# Design review: an antibody Fv against a PylC N-terminal domain-containing protein

Target, a PylC N-terminal domain-containing protein: MIVLITAASTAKAYQVKGTITAGEILLGDYEELPQVMINAGKMIILPSPKSAAYIHEMLALCLDKNITVIYPLRNIEMQLLKEAQLLYDEYGININYVADGL

Starting Fv, with heavy (HC) and light (LC) chains each numbered sequentially: VH: QVQLVQSGAEVKKPGASVKVSCKGSGYTFTDRAMHWVRQAPGQRLEWIGEILPKYGQTYYNQKFKGRVTLTVDISASTAYMELSSLRSEDTAVYYCARLLRVSNDIALYDVWGQGTLVTVSS VL: DVVMTQSPLSLPVTPGEPASISCRSSQSLVYSPGNSPLNWYLQKPGQSPQLLIYGASNRFSGVPDRFSGSGSGTDFTLKISRVEAEDVGVYYCMQTISHPLTFGQGTKVEIK

Here is the predicted structure of the unmutated complex.
Amino acid sequence: MIVLITAASTAKAYQVKGTITAGEILLGDYEELPQVMINAGKMIILPSPKSAAYIHEMLALCLDKNITVIYPLRNIEMQLLKEAQLLYDEYGININYVADGL
Amino acid sequence: QVQLVQSGAEVKKPGASVKVSCKGSGYTFTDRAMHWVRQAPGQRLEWIGEILPKYGQTYYNQKFKGRVTLTVDISASTAYMELSSLRSEDTAVYYCARLLRVSNDIALYDVWGQGTLVTVSS
Amino acid sequence: DVVMTQSPLSLPVTPGEPASISCRSSQSLVYSPGNSPLNWYLQKPGQSPQLLIYGASNRFSGVPDRFSGSGSGTDFTLKISRVEAEDVGVYYCMQTISHPLTFGQGTKVEIK
Repeated sequence: MIVLITAASTAKAYQVKGTITAGEILLGDYEELPQVMINAGKMIILPSPKSAAYIHEMLALCLDKNITVIYPLRNIEMQLLKEAQLLYDEYGININYVADGL
Repeated sequence: QVQLVQSGAEVKKPGASVKVSCKGSGYTFTDRAMHWVRQAPGQRLEWIGEILPKYGQTYYNQKFKGRVTLTVDISASTAYMELSSLRSEDTAVYYCARLLRVSNDIALYDVWGQGTLVTVSS
Repeated sequence: DVVMTQSPLSLPVTPGEPASISCRSSQSLVYSPGNSPLNWYLQKPGQSPQLLIYGASNRFSGVPDRFSGSGSGTDFTLKISRVEAEDVGVYYCMQTISHPLTFGQGTKVEIK
């Protein structure tokens, strides 16, 4: 089970990471990330939520990386992924929401 | 010094509910997930569920089929586990345990409560 | 559910001799090489469990170096190089790869 946490450039991503028990954590963001973390495979670049194709680009990324759980931390990511809930459920991808989006 | 202190032993009849408390001290209560694990006499440890105090996110073992509810009182730094529709098979020592994630791959329990014996008998 | 199977379930040991405990999972516990979400706990008589080994092979703070863990995939081992009287109790492996989190049956180590 691979768990994606978004907003990896923020302190909240690390706070949420510290609370997750099951699975392997992968951190990602559409904003700038340290290249050393990307090169180490610990962080990935995500599709921008401003893209008209965000829902399908993120789904493709999840399938390519074998991600089955997403913690979207930014409010815009949460809003967009809520609209795609049934689509992600069909591919076996759970979307978990925490309070106080960014 | 980090401590998890649980409420005292309880004796219940079948069909009743029990609510066990776990008070954390020596750390920021909202920084760590709280887990609940039980051990029936002579049996293995069994995971019940977990709660993140800051966000209220919960995960439950489906074996309990909605009989368990995990809650927190942040102002009291206390987690609660309520188990309803008690059966004799629920007789066990109930533990709270604090989660520590040490990497992207590894999480562990670094501190345990002392345990709470719940006895269910007619 | 991931089933964790320990052997032996009972292990009488003479003080000063080695002990070895096996734990096997019904599913692979590896998403990336070298990192296995497999922990070992000791429950001494009348006490709560305490962590010994995390990530299959890392000793937790304060754990004596006579304790070591190894293994990957589905097969894991806890070794005690020389058993001491304080090491008696029940040893549990636990996986954190997926919900529900599951423990092995336990291995009771006792002095014979």

All structures and binding outcomes here are computed predictions, with no experiment behind them.

## HC CDR2, HC CDR3 and the LC loops

The first variant makes three swaps: HC asparagine 104 to aspartate, LC tyrosine 31 to histidine and LC histidine 99 to glutamate. The starting design cannot be placed reliably on the target, so the old residues' contacts are unknown. Together, the swaps are expected to weaken binding. The variant's placement is also uncertain, leaving no contacts to explain the result, and the start remains the current lead.

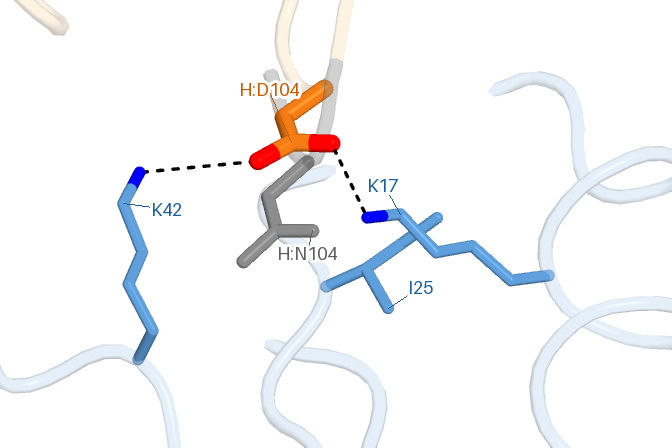
HC asparagine 104 to aspartate, with the old side chain gray, the new one orange, and target Lys17, Ile25 and Lys42 blue. The close-ups each come from a single predicted structure, whose polar contacts are dashed; a bond that most other predictions lack is treated as absent in the text.

The next variant pairs HC leucine 52 to isoleucine, in CDR2, with HC asparagine 104 to aspartate, in CDR3, again with no known starting contacts. Predicted engagement of the target intensifies, and this becomes the current lead. HC Ile52 rests against target Thr19. HC Asp104 forms a salt bridge with target Lys17 and lies against target Ile25, the two backbones hydrogen-bonded. Charge pairing and a better fit may both help, but neither swap is isolated, and Asp104 also appears in the weaker first variant.

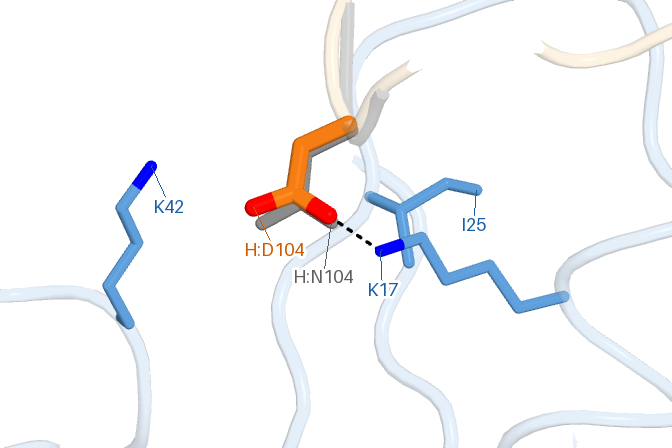
HC asparagine 104 to aspartate, beside target Lys17, Ile25 and Lys42.

Within CDR3, HC serine 103 to glutamate comes with HC alanine 107 to leucine. The serine grazes target Lys17, and the alanine sits against target Thr21. After these swaps, the binder is predicted to show a large loss in affinity relative to the current lead. No dependable binding mode remains. Leucine may be too bulky beside Thr21, although the glutamate could also be responsible.

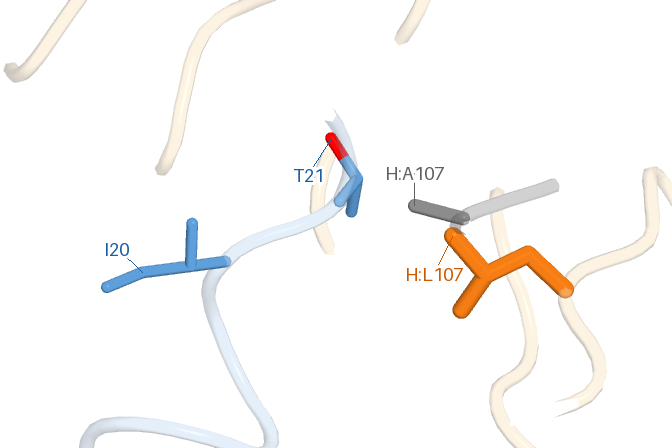
HC alanine 107 to leucine, near target Ile20 and Thr21.

## LC CDR3 and HC position 55

LC threonine 96 to glutamine and LC isoleucine 97 to tyrosine alter CDR3 residues whose backbones hydrogen-bond to that of target Gly23. The pair is expected to weaken binding. The model no longer settles on a placement. Although the old bonds use no side-chain atoms, larger side chains might shift the loop that presents them.

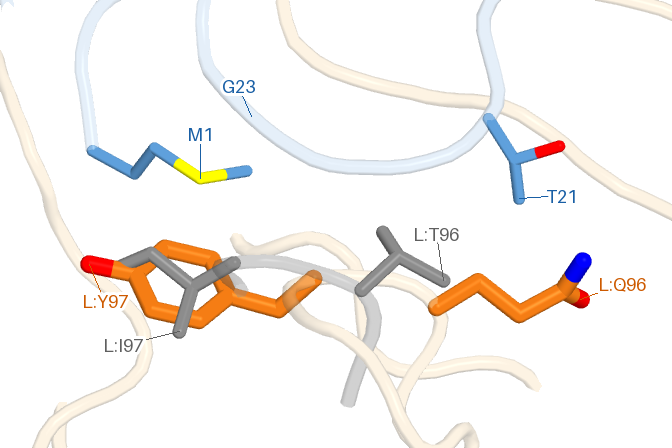
LC threonine 96 to glutamine and isoleucine 97 to tyrosine, with target Met1, Thr21 and Gly23.

Another variant combines LC threonine 96 to phenylalanine with LC leucine 101 to isoleucine. Thr96 makes its backbone bond to target Gly23, while Leu101 leans on target Thr21. Modelled engagement wanes sharply. With the complex now uncertain, either crowding by the aromatic ring or the altered branching at 101 is a plausible cause.

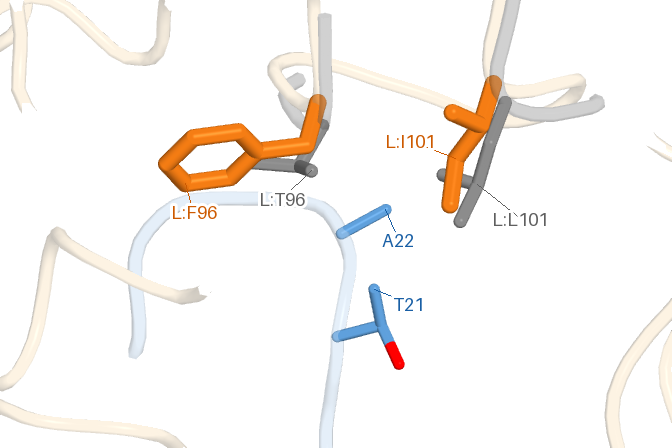
LC threonine 96 to phenylalanine and leucine 101 to isoleucine, near target Thr21 and Ala22.

HC tyrosine 55 to asparagine is a single CDR2 swap, replacing a ring that lies against target Val16 and Val98. Afterward, the binder is predicted to show far lower affinity than the current lead. It cannot be positioned with confidence, probably because a short polar amide fails to cover the nonpolar valines as the ring does.

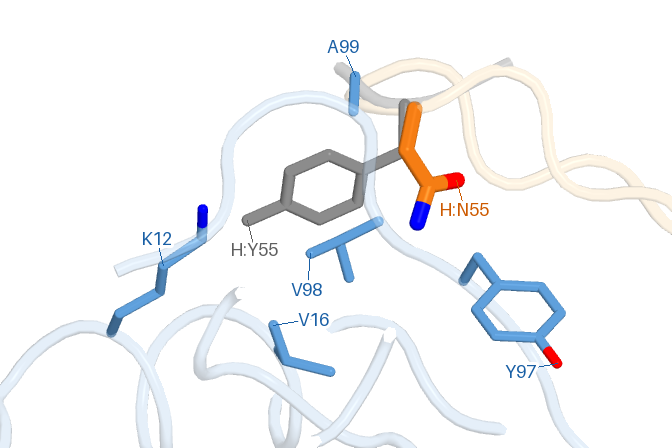
HC tyrosine 55 to asparagine, with target Lys12, Val16, Tyr97 and Val98.

LC leucine 101 to lysine also comes alone, at the CDR3 contact with target Thr21. It is expected to weaken binding greatly. No reliable complex emerges. The likely cost is that of putting a charge, which prefers water, where a compact hydrophobic side chain fits.

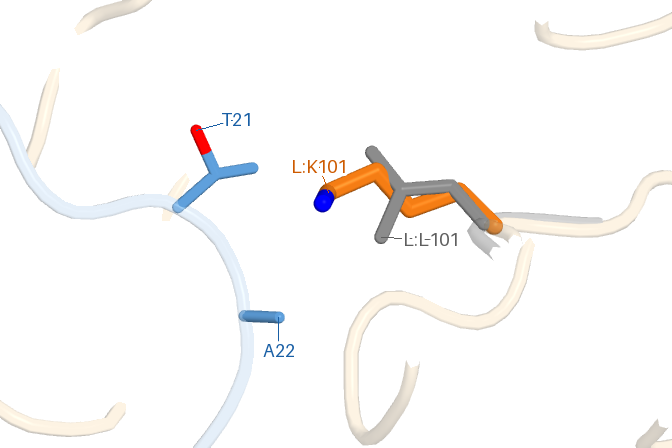
LC leucine 101 to lysine, overlaid on the current lead's pose near target Thr21 and Ala22.

The next variant spans both chains: HC tyrosine 55 to lysine, HC aspartate 104 to glutamine and LC isoleucine 97 to valine. On the target, Tyr55 covers Val16 and Val98, Asp104 holds Lys17 and Ile25, and Ile97 bonds to the Gly23 backbone. Predicted engagement falls steeply, and new contacts cannot be assigned. Losing the ring is a reasonable suspect given the asparagine result, but the three effects cannot be separated.

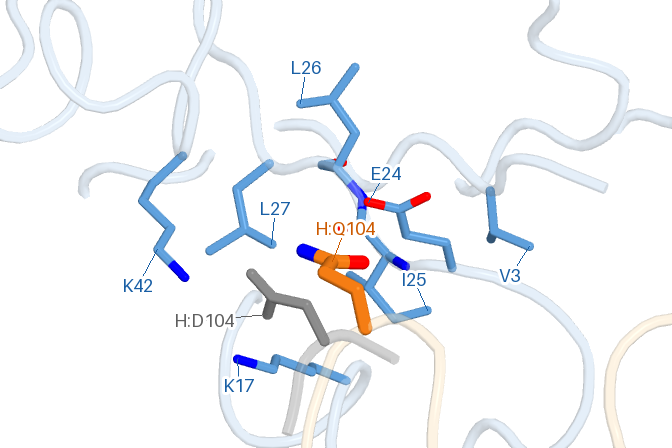
HC aspartate 104 to glutamine, overlaid on the current lead's pose with target Lys17, Ile25, Leu27 and Lys42.

## Around target Thr21 to Glu24

HC aspartate 105 to threonine changes a CDR3 residue whose negative charge sits close to that of target Glu24. After this swap, the binder is predicted to show a gain in affinity, and the variant becomes the current lead. Thr105 nestles against Glu24. A neutral side chain most likely relieves the repulsion while staying in contact with this target strand.

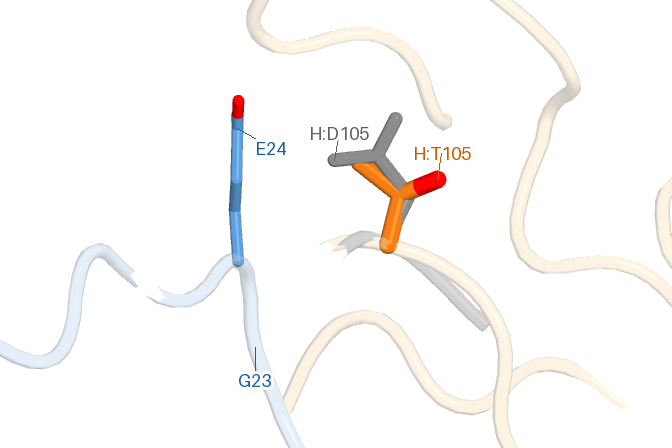
HC aspartate 105 to threonine, beside target Gly23 and Glu24.

LC isoleucine 97 to phenylalanine revisits a backbone partner of target Gly23. It is expected to leave binding about as is, and the current lead keeps isoleucine. Phe97 makes the same backbone hydrogen bond, suggesting that the main chain does the work here. Bulk at 97 alone is therefore a poor explanation for the earlier loss involving tyrosine.

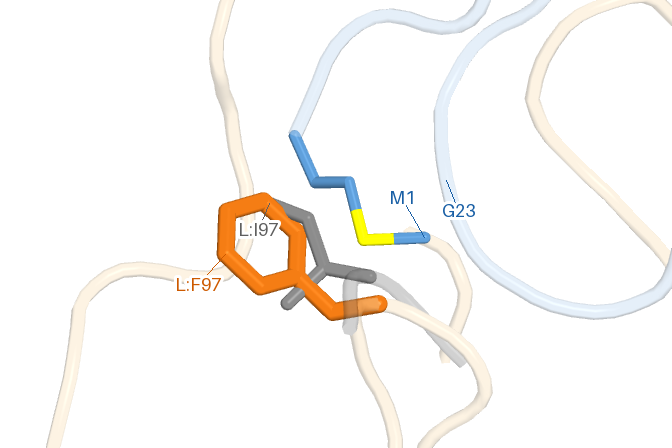
LC isoleucine 97 to phenylalanine, with target Met1 and Gly23.

LC histidine 99 to tryptophan and LC leucine 101 to serine replace side chains that meet target Ala22 and Thr21, respectively. Computed engagement wanes markedly. The variant has no trustworthy placement. Serine may leave a gap at Thr21, in keeping with the losses in the other variants that replace Leu101, and tryptophan may crowd Ala22.

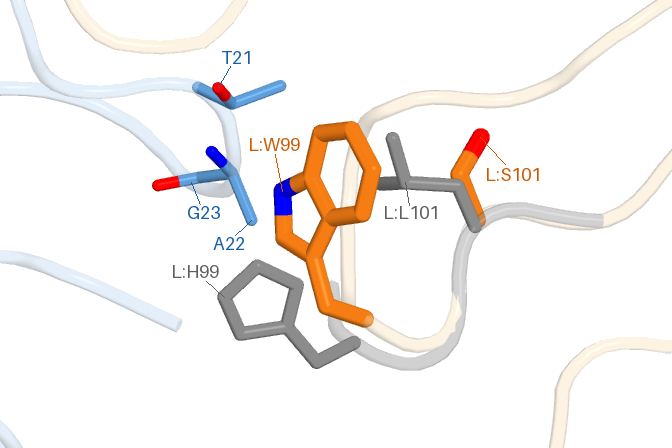
LC histidine 99 to tryptophan and leucine 101 to serine, overlaid on the current lead's pose near target Thr21, Ala22 and Gly23.

## The HC loops along the target helix and strand

HC alanine 33 to isoleucine, in CDR1, accompanies HC serine 103 to asparagine and HC aspartate 104 to glycine. Ala33 and Ser103 only brush target Thr19 and Lys17, respectively, while Asp104 has its salt bridge to Lys17 and backbone bond to target Ile25. After these swaps, the binder is predicted to lose much of the current lead's affinity. Its position becomes uncertain. Glycine removes the charge and may loosen CDR3, though the other swaps could contribute.

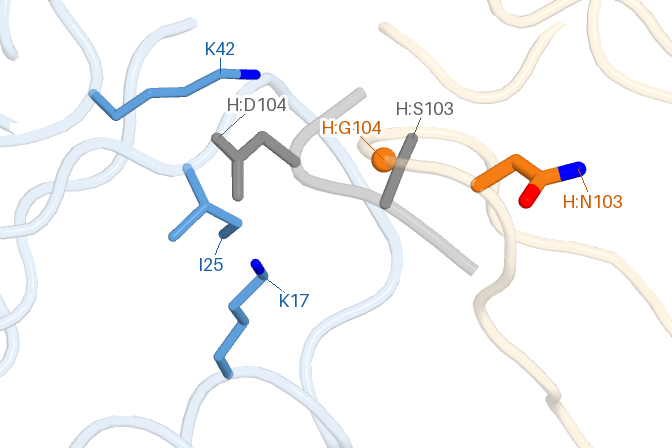
HC serine 103 to asparagine and aspartate 104 to glycine, overlaid on the current lead's pose with target Lys17, Ile25 and Lys42.

HC arginine 32 to histidine and HC lysine 54 to leucine replace positive residues in CDR1 and CDR2. Arg32 has no lasting target contact, and Lys54 just reaches Gln15 in the target helix. The pair is expected to improve binding greatly, and both swaps enter the current lead.

Leu54 now presses against Gln15, and His32 lightly touches target Thr19. HC Asp31 gains a hydrogen bond to Gln15, while HC Tyr55 gains one to Thr19 and trades its contact with target Val16 for target Tyr71. Hydrogen bonds from HC Tyr59 to Tyr71 and from LC Tyr31 to the target Met1 backbone disappear. Shedding long charged side chains may let the loops sit better on the helix, but neither swap can take sole credit.

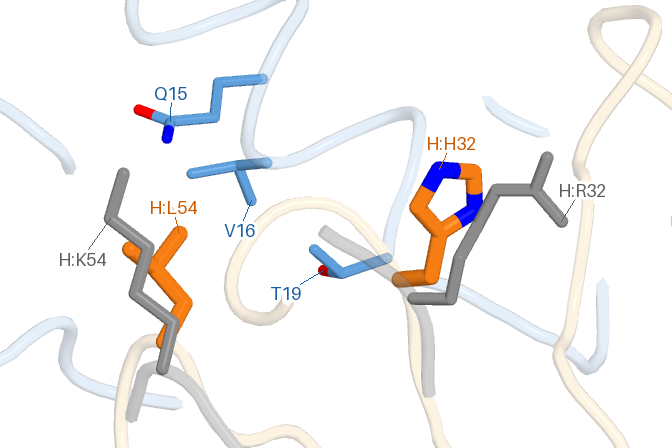
HC arginine 32 to histidine and lysine 54 to leucine, with target Gln15, Val16 and Thr19.

HC leucine 99 to asparagine and HC alanine 107 to glutamine change CDR3 residues that both lie against target Thr21. Predicted engagement drops heavily. The model finds no convincing complex. As with earlier swaps around Thr21, the result suggests a close nonpolar fit that accepts little change in shape or polarity.

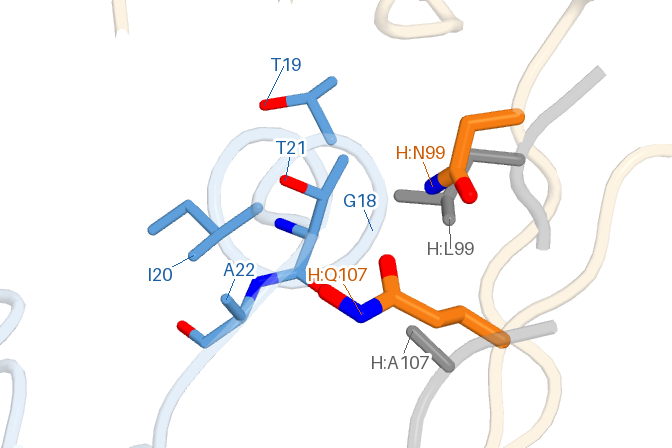
HC leucine 99 to asparagine and alanine 107 to glutamine, near target Thr19, Ile20 and Thr21.

HC aspartate 104 to glutamine returns, now with HC tyrosine 109 to leucine in CDR3 and LC proline 33 to aspartate in CDR1. Asp104 pairs with target Lys17 and the Ile25 backbone, while the other two make no persistent target contact. After these swaps, the binder is predicted to show a gain in affinity over the current lead, and all three are kept.

Gln104 gives up the salt bridge but retains the backbone pairing. It adds hydrogen bonds to the backbones of target Ile25 and Lys42, and lies against both residues and target Leu27. HC Leu109 and LC Asp33 still lack steady contacts. Elsewhere, HC Leu99 gains contact with target Thr19 and Ile20, and the LC Ser32 backbone bonds to target Glu24. Glutamine's longer reach and ability to donate hydrogen bonds plausibly help, although the other swaps may act indirectly. Its earlier appearance in a much weaker variant coincides with the removal of HC Tyr55.

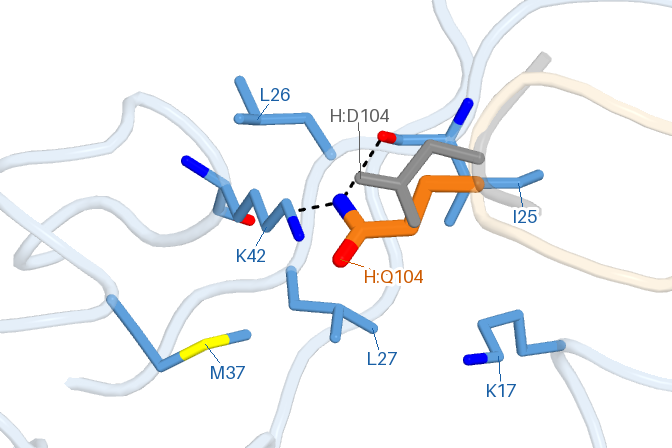
HC aspartate 104 to glutamine, with target Lys17, Ile25, Leu27 and Lys42.

## The whole interface

This last variant is the best overall, with far better predicted binding than the start. It carries HC His32, Ile52, Leu54, Gln104, Thr105 and Leu109, plus LC Asp33.

Final sequence: VH: QVQLVQSGAEVKKPGASVKVSCKGSGYTFTDHAMHWVRQAPGQRLEWIGEIIPLYGQTYYNQKFKGRVTLTVDISASTAYMELSSLRSEDTAVYYCARLLRVSQTIALLDVWGQGTLVTVSS VL: DVVMTQSPLSLPVTPGEPASISCRSSQSLVYSDGNSPLNWYLQKPGQSPQLLIYGASNRFSGVPDRFSGSGSGTDFTLKISRVEAEDVGVYYCMQTISHPLTFGQGTKVEIK

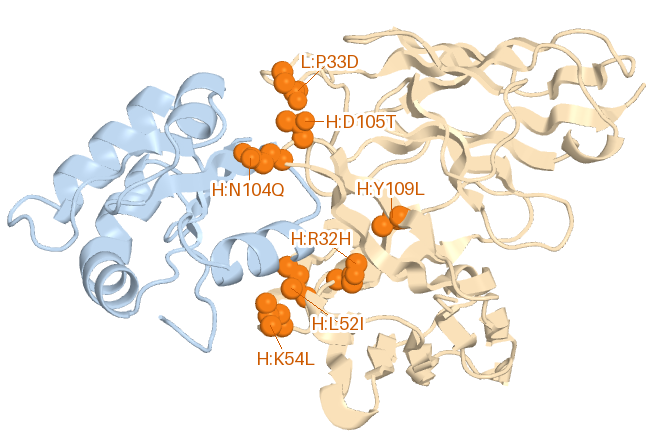
The final complex, with the target pale blue, the binder pale orange and side chains that differ from the start as orange spheres.

The predictions favor a close fit around the target loop from Ile20 to Gly23. Target Thr21 takes leucines at HC 99 and LC 101, with hydrogen bonds from HC His35 and Glu50. HC Arg101, LC Tyr31 and the main chain of LC 97 bond to the loop's backbone, and LC His99 covers target Ala22. Isoleucine and phenylalanine serve about equally at LC 97.

Along the helix, they favor nonpolar side chains at HC 52 and 54, and a tyrosine at HC 55 that bonds to target Thr19 while covering target Tyr71 and Val98. Along the strand, they favor neutral threonine at HC 105 and backbone pairing with target Ile25 from HC 104, where the best design uses glutamine.

The predictions argue most directly against a negative charge at HC 105, a positive charge at LC 101 and a small polar replacement for HC Tyr55. Combined swaps also counsel against enlarging HC Ala107 or LC Thr96, making HC 99 polar, or putting glycine at HC 104.